A tyrosine projects from a helix of the target, a putative acetyltransferase from Bdellovibrio, with a proline and a histidine close by. The site also takes in a short strand and a loop bearing charges of both signs.

Target sequence: MKVENRLNDKFVLAIPGAGEGVLSYRRGRNNALDLYSTVVPEAARGQNLGDKLVRAALDFAKQEGVKVIPTCPYVAHWFSKHPEESGMLL

Starting minibinder, 72 residues: GLTARDIAQIAINIFFDPAEFEDMVRDYLGRDRRPLRELRRLLEEYLAENPNLSASERRQVEEYIAIVERLL

In silico complex, binder last:
Amino acid sequence: MKVENRLNDKFVLAIPGAGEGVLSYRRGRNNALDLYSTVVPEAARGQNLGDKLVRAALDFAKQEGVKVIPTCPYVAHWFSKHPEESGMLL
Amino acid sequence: GLTARDIAQIAINIFFDPAEFEDMVRDYLGRDRRPLRELRRLLEEYLAENPNLSASERRQVEEYIAIVERLL
């Protein structure tokens, strides 16, 4: 399973037979990734798609040398459980 | 902090495991009845507005409501 980055639009992770998880983003202040919506279909539940999507966004932000903005409530929650990544927050 | 509205949005967009949902509710809302009643209302409204949910999706949201009711 590999997360596809549709540049300046969304990270997508498809699970055969279960649909796709989507983390939508846009560029914000300081060219940060504004992560504003996360949707994972119920059929793909239990496969950590939300975590995989956030981690892919963080990897991309690190490659770009930019921060992220946790506009999506799920992303904000994710950071509360992963304080080791708090340095990535704008 | 997350609000009841934020938690409802997460629950219906990602379908957290019931135990994970309960942990999130306790972490952000505790036993505060006002936001817990709002969370219940939002989940009930979602069920009413979405008659096309699969049986599995509907059951999952009903389980979330039952969790909120236990915390009230």
């Amino acid at each position: 399973m590999k997360v596809e980055n549709r540049l300046n639009d969304k990270f997508v992770l498809a699970i055969p037979g279960a649909g796709e998880g989507v983390l939508s983003y846009r560029r914000g202040r300081n060219n940060a990734l504004d992560l504003y919506s996360t949707v994972v279909p119920e059929a793909a539940r239990g496969q950590n798609l939300g975590d995989k999507l956030v981690r892919a966004a963080l990897d991309f932000a690190k490659q770009e040398g930019v921060k992220v903005i946790p506009t999506c409530p799920y992303v904000a929650h994710w950071f509360s459980k992963h304080p080791e990544e708090s340095g990535m927050l704008l | 902090g997350l609000t009841a509205r934020d938690i409802a949005q997460i629950a219906i967009n990602i379908f957290f495991d019931p135990a994970e949902f309960e942990d999130m509710v306790r972490d952000y809302l505790g036993r505060d009845r006002r936001p817990l009643r709002e969370l219940r209302r939002l989940l009930e409204e979602y069920l009413a507005e979405n008659p096309n949910l699969s049986a599995s999706e509907r059951r999952q949201v009903e389980e979330y409501i039952a969790i909120v009711e236990r915390l009230l």

That tyrosine is target Tyr74, and the binder initially meets it with Ile10, Ile14 and Phe16. Each candidate below carries mutations in the template, the best binder so far. All structures and outcomes are computed predictions, not measurements, and real binding may differ.

## Candidate 1

Q: In what direction, if any, would serine in place of Gln60 move predicted binding?

A: Upward. On the binder's fourth helix, Gln60 hydrogen-bonds to target Arg45. Serine keeps that bond and adds one to target Glu42, so its short hydroxyl side chain may fit this charged loop better. Ser60 enters the template.

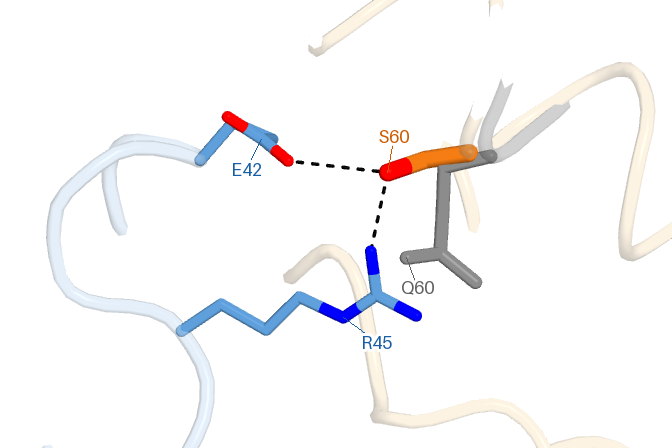
Serine in place of Gln60, with the old side chain gray, the new one orange, and target Glu42 and Arg45 blue. These views use one predicted model apiece and draw its polar contacts as dashes; only those that persist from model to model count as bonds in the text.

## Candidate 2

Q: With tryptophan in place of Asn13, glutamate in place of Phe15 and glutamine in place of Asp17, is predicted binding worse than the template's?

A: Yes, far worse. In the template, Asn13 lies against target Val39 and Phe15 against target Glu42. The candidate cannot be placed reliably, so its contacts are unknown. Repulsion between Glu15 and target Glu42 is one possibility.

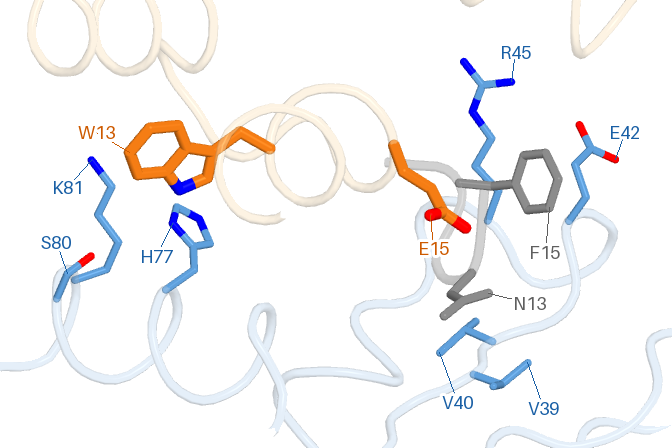
Glutamate in place of Phe15 and tryptophan in place of Asn13, overlaid on the template's pose near target Val39, Val40 and Glu42.

## Candidate 3

Q: Do asparagine in place of Phe15, leucine in place of Pro18 and glycine in place of Ser56 leave predicted binding unchanged?

A: No, it goes down. Asn15 gains a hydrogen bond to the backbone of target Val40, and Leu18, like the proline, only grazes target Arg45. Gly56 gives up a hydrogen bond to target Glu42, while binder Leu2 leaves target Pro73. No single mutation can be blamed.

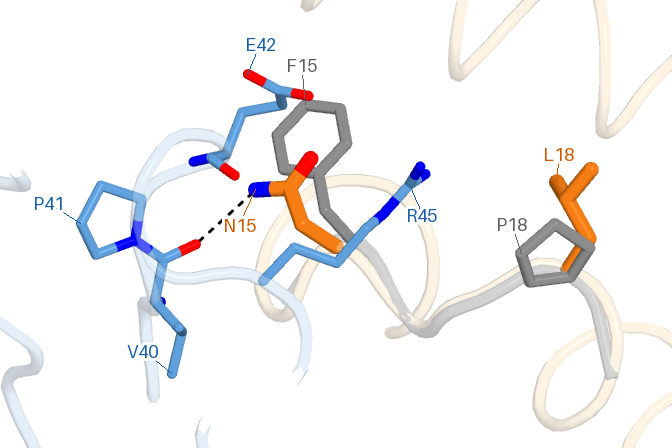
Asparagine in place of Phe15 and leucine in place of Pro18, with target Val40, Pro41, Glu42 and Arg45.

## Candidate 4

Q: True or false: valine in place of Asp6, arginine in place of Phe15 and glutamine in place of Asp17 change predicted binding very little.

A: False; it deteriorates sharply. The template rests Asp6 on target Pro73 and Phe15 on target Glu42. Both ends of the interface are altered, but no trustworthy complex emerges to show which matters.

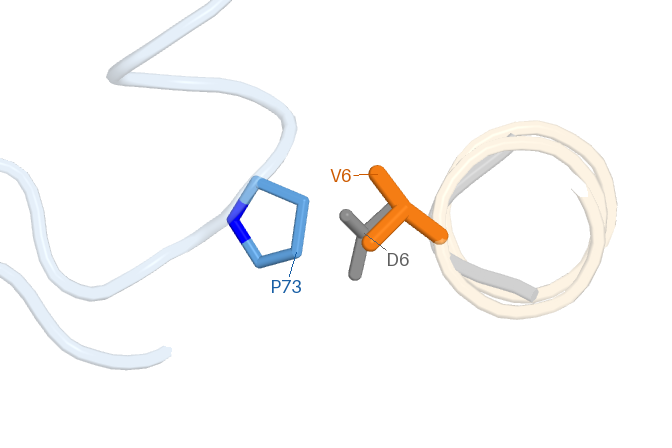
Valine in place of Asp6, overlaid on the template's pose beside target Pro73.

## Candidate 5

Q: What is the predicted binding outcome of lysine in place of Ile14?

A: A large reduction. Ile14 nestles among target Thr38, Val39, Val40 and Tyr74. Lysine abandons them for target Glu42, and binder Phe16 loses target His77. This largely nonpolar patch probably cannot accommodate a long, charged side chain.

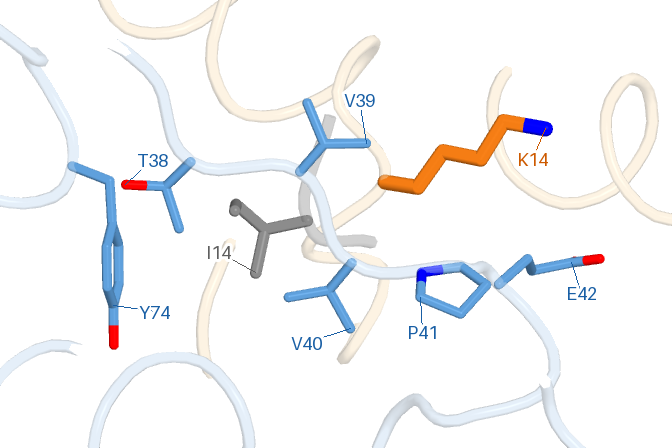
Lysine in place of Ile14, with target Thr38, Val39, Val40, Glu42 and Tyr74.

## Candidate 6

Q: In modelled binding, is tryptophan in place of Glu63 an improvement or a regression?

A: Neither; it performs on par. Glu63 has no consistent target partner here, and tryptophan merely brushes target Arg45, apparently burying too little surface to help. The template keeps glutamate.

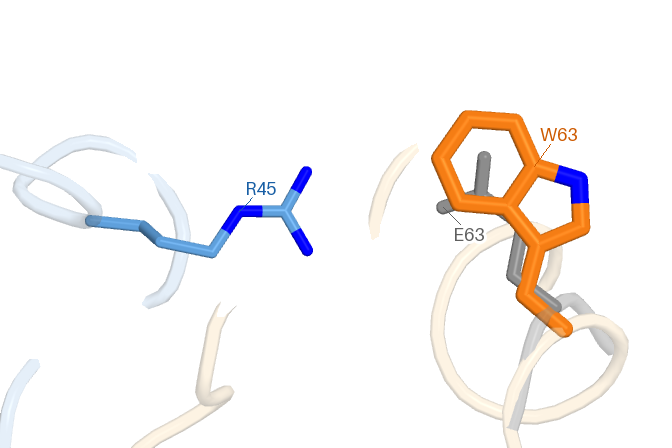
Tryptophan in place of Glu63, with target Arg45.

## Candidate 7

Q: Which way, if any, would tyrosine in place of Gln9, glutamine in place of Phe15 and arginine in place of Ser60 move predicted binding?

A: Steeply downward. Tyr9 and Gln15 gain hydrogen bonds to the target backbone at Thr38 and Glu42, respectively. However, Arg60 trades serine's hydrogen bonds for a positive charge near target Arg45, and binder Glu57 now brings its negative charge close to target Glu42. Repulsion plausibly outweighs the gains.

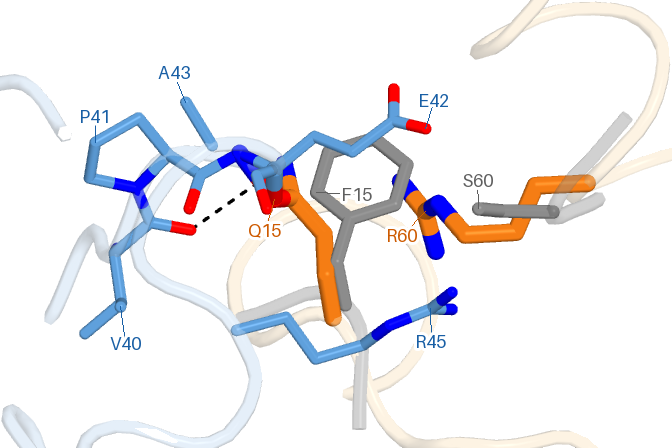
Glutamine in place of Phe15 and arginine in place of Ser60, with target Pro41, Glu42 and Arg45.

## Candidate 8

Q: Is the candidate with tyrosine in place of Ser56 expected to bind worse than the template?

A: Yes, much worse. Serine's hydrogen bond to target Glu42 gives way to a glancing contact, and distant binder Leu2 moves from target Pro73 to His77. The bulky ring may disturb how the binder sits, which could matter more than the lost bond.

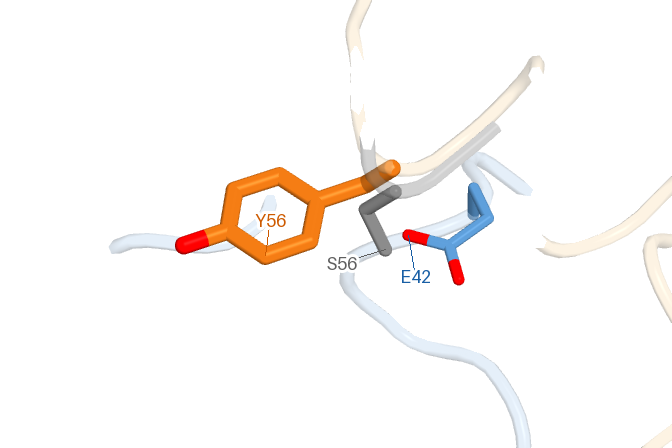
Tyrosine in place of Ser56, with target Glu42.

## Candidate 9

Q: Does tryptophan in place of Ile10 leave computed binding unchanged?

A: No, it falls a long way. Tryptophan keeps isoleucine's contacts with target Pro73 and Tyr74 and also reaches target His77, which binder Phe16 loses. The large ring seems to crowd a space that is already filled.

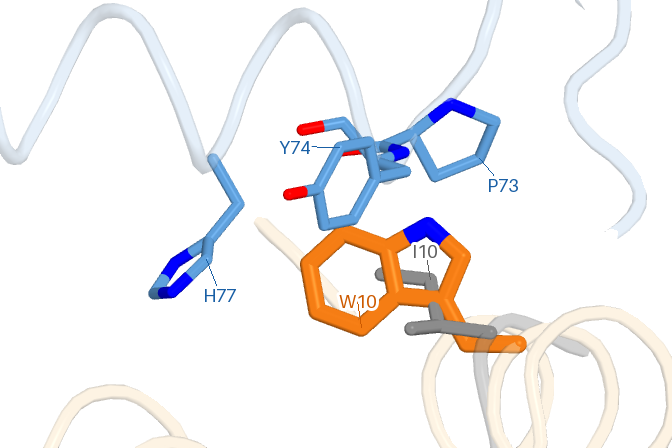
Tryptophan in place of Ile10, with target Pro73, Tyr74 and His77.

## Candidate 10

Q: True or false: aspartate in place of Phe15, glutamate in place of Phe16 and threonine in place of Asp27 hardly alter predicted binding.

A: False; it deteriorates greatly. Position 15 moves from target Glu42 to Arg45, Glu16 loses the ring's packing against target Tyr74 and His77, and Thr27 drops the salt bridge to target Lys81. The binder shifts, breaking the hydrogen bonds from Ser56 and Ser60 to target Glu42. Extra negative charge near that glutamate may contribute.

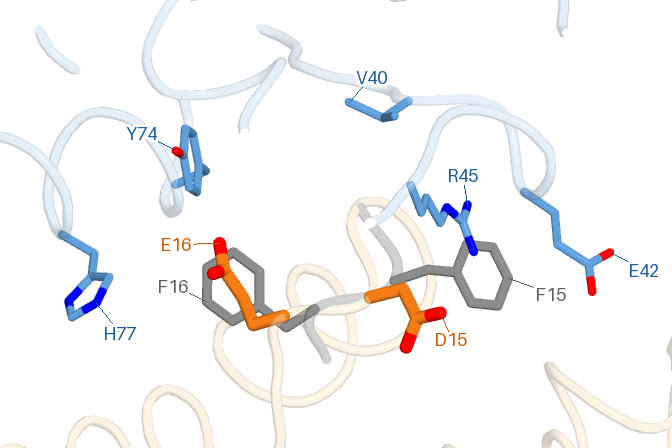
Glutamate in place of Phe16 and aspartate in place of Phe15, with target Glu42, Arg45, Tyr74 and His77.

## Candidate 11

Q: What is the expected binding outcome of glutamate in place of Asn13, proline in place of Phe16 and glutamate in place of Asp23?

A: An improvement. Glu23, on the second helix, forms a salt bridge to target Lys81 that the shorter aspartate lacks. Glu13 loses target Val39 but retains the backbone hydrogen bond with target Val40. Pro16 gives up target Tyr74 and His77 and only skims Arg45, though it may stiffen the binder's loop. The credit cannot be divided, and all three enter the template.

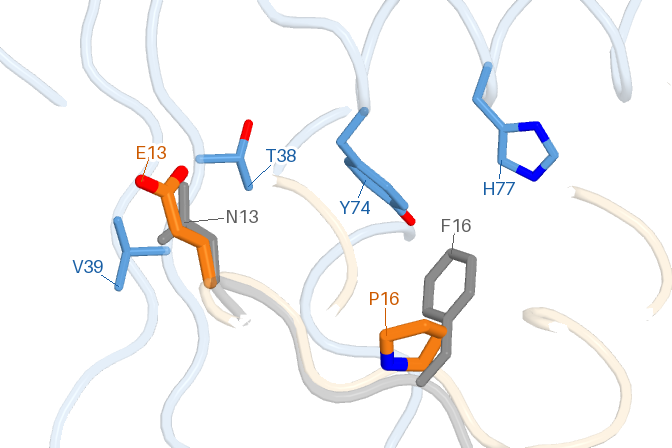
Glutamate in place of Asn13 and proline in place of Phe16, with target Thr38, Val39, Tyr74 and His77.

## Candidate 12

Q: For predicted binding, are threonine in place of Ile14, proline in place of Asp17 and glycine in place of Ser56 an improvement or a regression?

A: An improvement. Thr14, branched like isoleucine, holds target Thr38, Val40 and Tyr74, though not Val39. Pro17 settles against target Arg45, which aspartate scarcely reaches, and binder Leu2 gains target His77. This packing, perhaps with a more rigid loop, may offset Gly56's lost hydrogen bond to target Glu42. All three are carried forward.

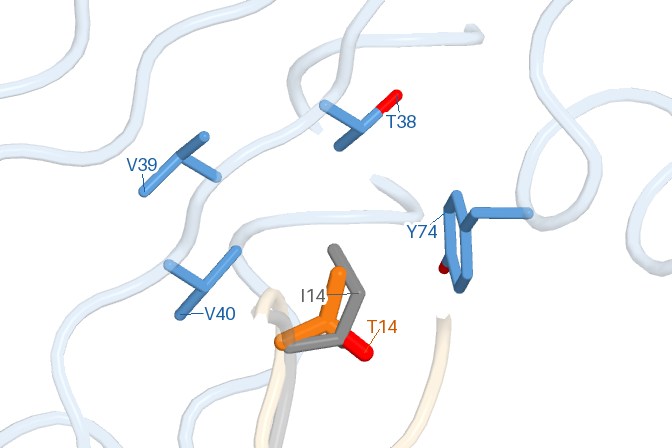
Threonine in place of Ile14, with target Thr38, Val39, Val40 and Tyr74.

## Candidate 13

Q: In what direction, if any, would valine in place of Ile12 move modelled binding?

A: No direction; it stays put. Although position 12 lies on the first helix among interface residues, neither side chain engages the target consistently. Ile12 stays.

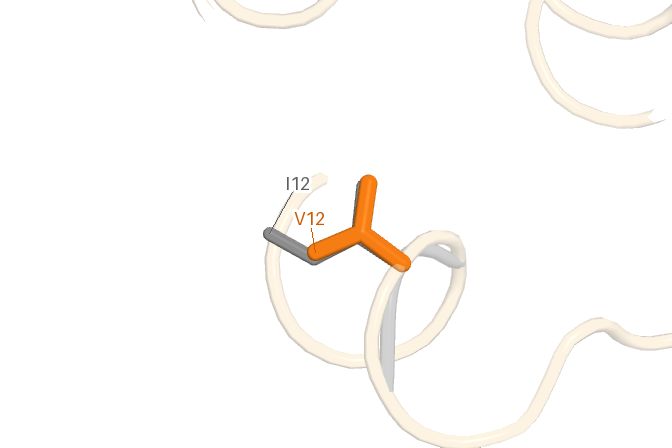
Valine in place of Ile12, with no target residue close enough to draw.

## Candidate 14

Q: With tyrosine in place of Ile10, tyrosine in place of Met24 and histidine in place of Ser60, is predicted binding worse than the template's?

A: Yes, far worse. The original residues meet target Pro73 and Tyr74 (Ile10), His77 (Met24), and Glu42 and Arg45 (Ser60). Larger rings might overcrowd these spots, but without a dependable model of the complex this is conjecture.

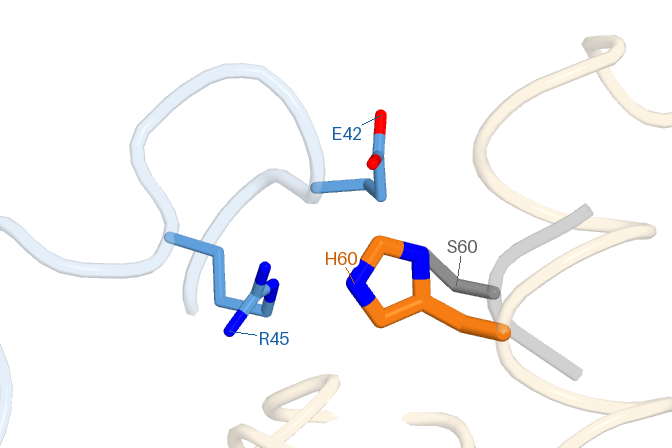
Histidine in place of Ser60, with target Glu42 and Arg45.

## Candidate 15

Q: Does asparagine in place of Phe15 leave predicted binding unchanged?

A: Yes, essentially. Phenylalanine lies against target Glu42 and Arg45, whereas asparagine meets target Pro41 and Glu42 and hydrogen-bonds to the Val40 backbone. Binder Tyr64 gains a hydrogen bond to target Arg45 as Ser60 loses one to target Glu42. The exchanges appear to cancel, and Phe15 stays.

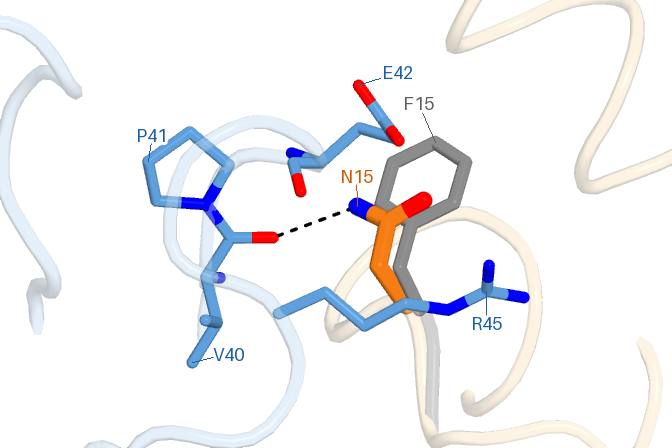
Asparagine in place of Phe15, with target Val40, Pro41, Glu42 and Arg45.

## Candidate 16

Q: True or false: serine in place of Thr3 changes computed binding very little.

A: True. Neither residue makes lasting contact with the target from the binder's opening loop, so the missing methyl group probably costs nothing. The template keeps Thr3.

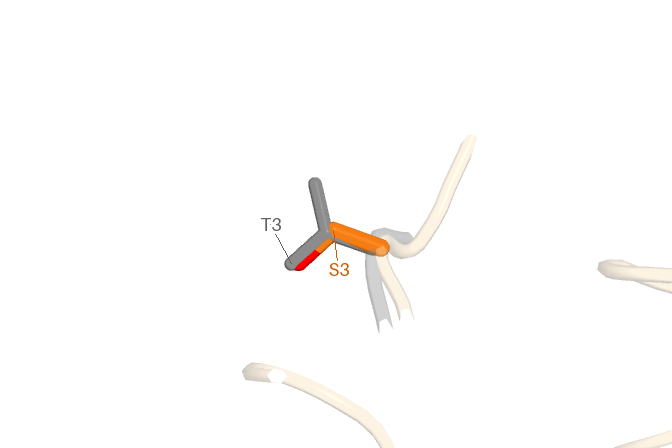
Serine in place of Thr3, with no target residue near enough to show.

## Candidate 17

Q: What is the predicted binding outcome of valine in place of Ile10, asparagine in place of Phe15 and arginine in place of binder Glu44?

A: No meaningful shift. Val10 preserves the packing against target Pro73 and Tyr74, Asn15 again bonds to the backbone of target Val40, and position 44 stays out of the interface. Binder Leu2 loses target His77 and Ser60 its bond to target Glu42, without evident net cost. None is adopted.

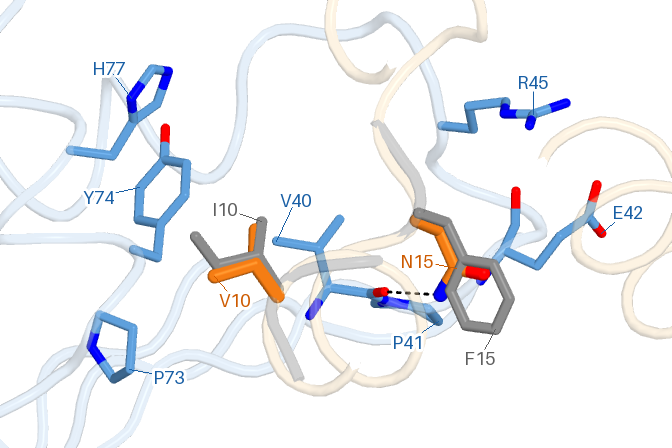
Asparagine in place of Phe15 and valine in place of Ile10, with target Val40, Glu42, Pro73 and Tyr74.

## What the target wants

The best design is candidate 12, which includes the mutations of candidates 1 and 11 and is predicted to bind far better than the starting design.

Final sequence: GLTARDIAQIAIETFPPPAEFEEMVRDYLGRDRRPLRELRRLLEEYLAENPNLSAGERRSVEEYIAIVERLL

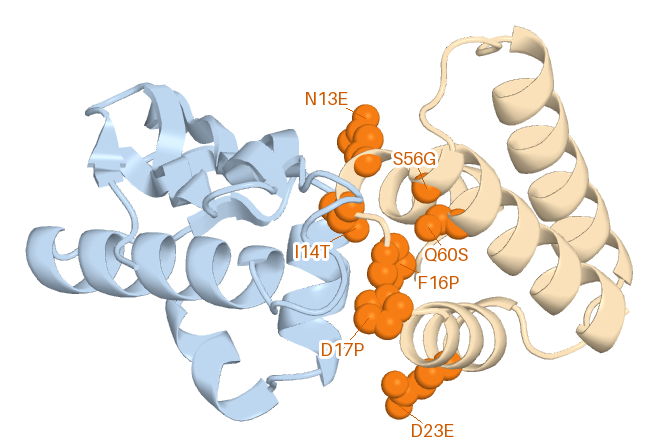
The final complex, with the target pale blue, the binder pale orange and side chains that differ from the start as orange spheres.

The predictions favor compact, branched, uncharged side chains at binder positions 10 and 14, against target Pro73, Tyr74, Thr38 and Val40. Isoleucine or valine serves at 10, and isoleucine or threonine at 14. Position 13 holds target Val40 through its backbone with either asparagine or glutamate. Along the target's helix, binder Leu2, Met24 and Tyr28 cover target His77, and Glu23 pairs with target Lys81, although none of these is tested alone.

At the target's charged loop, the predictions favor a small hydrogen-bonding residue at binder position 60, where serine is the only gain traced to a single mutation. Position 15 accepts phenylalanine or asparagine, and position 56 appears best kept small. Prolines at 16 and 17 belong to successful combinations, but their individual worth is unknown.

The clearest things to avoid are lysine at 14 and large rings at 10 or 56. Combined mutations also suggest keeping positive charge away from target Arg45 and acidic residues out of binder position 15, beside target Glu42. Added contacts do not by themselves improve predicted binding, particularly when they come with crowding or like charges.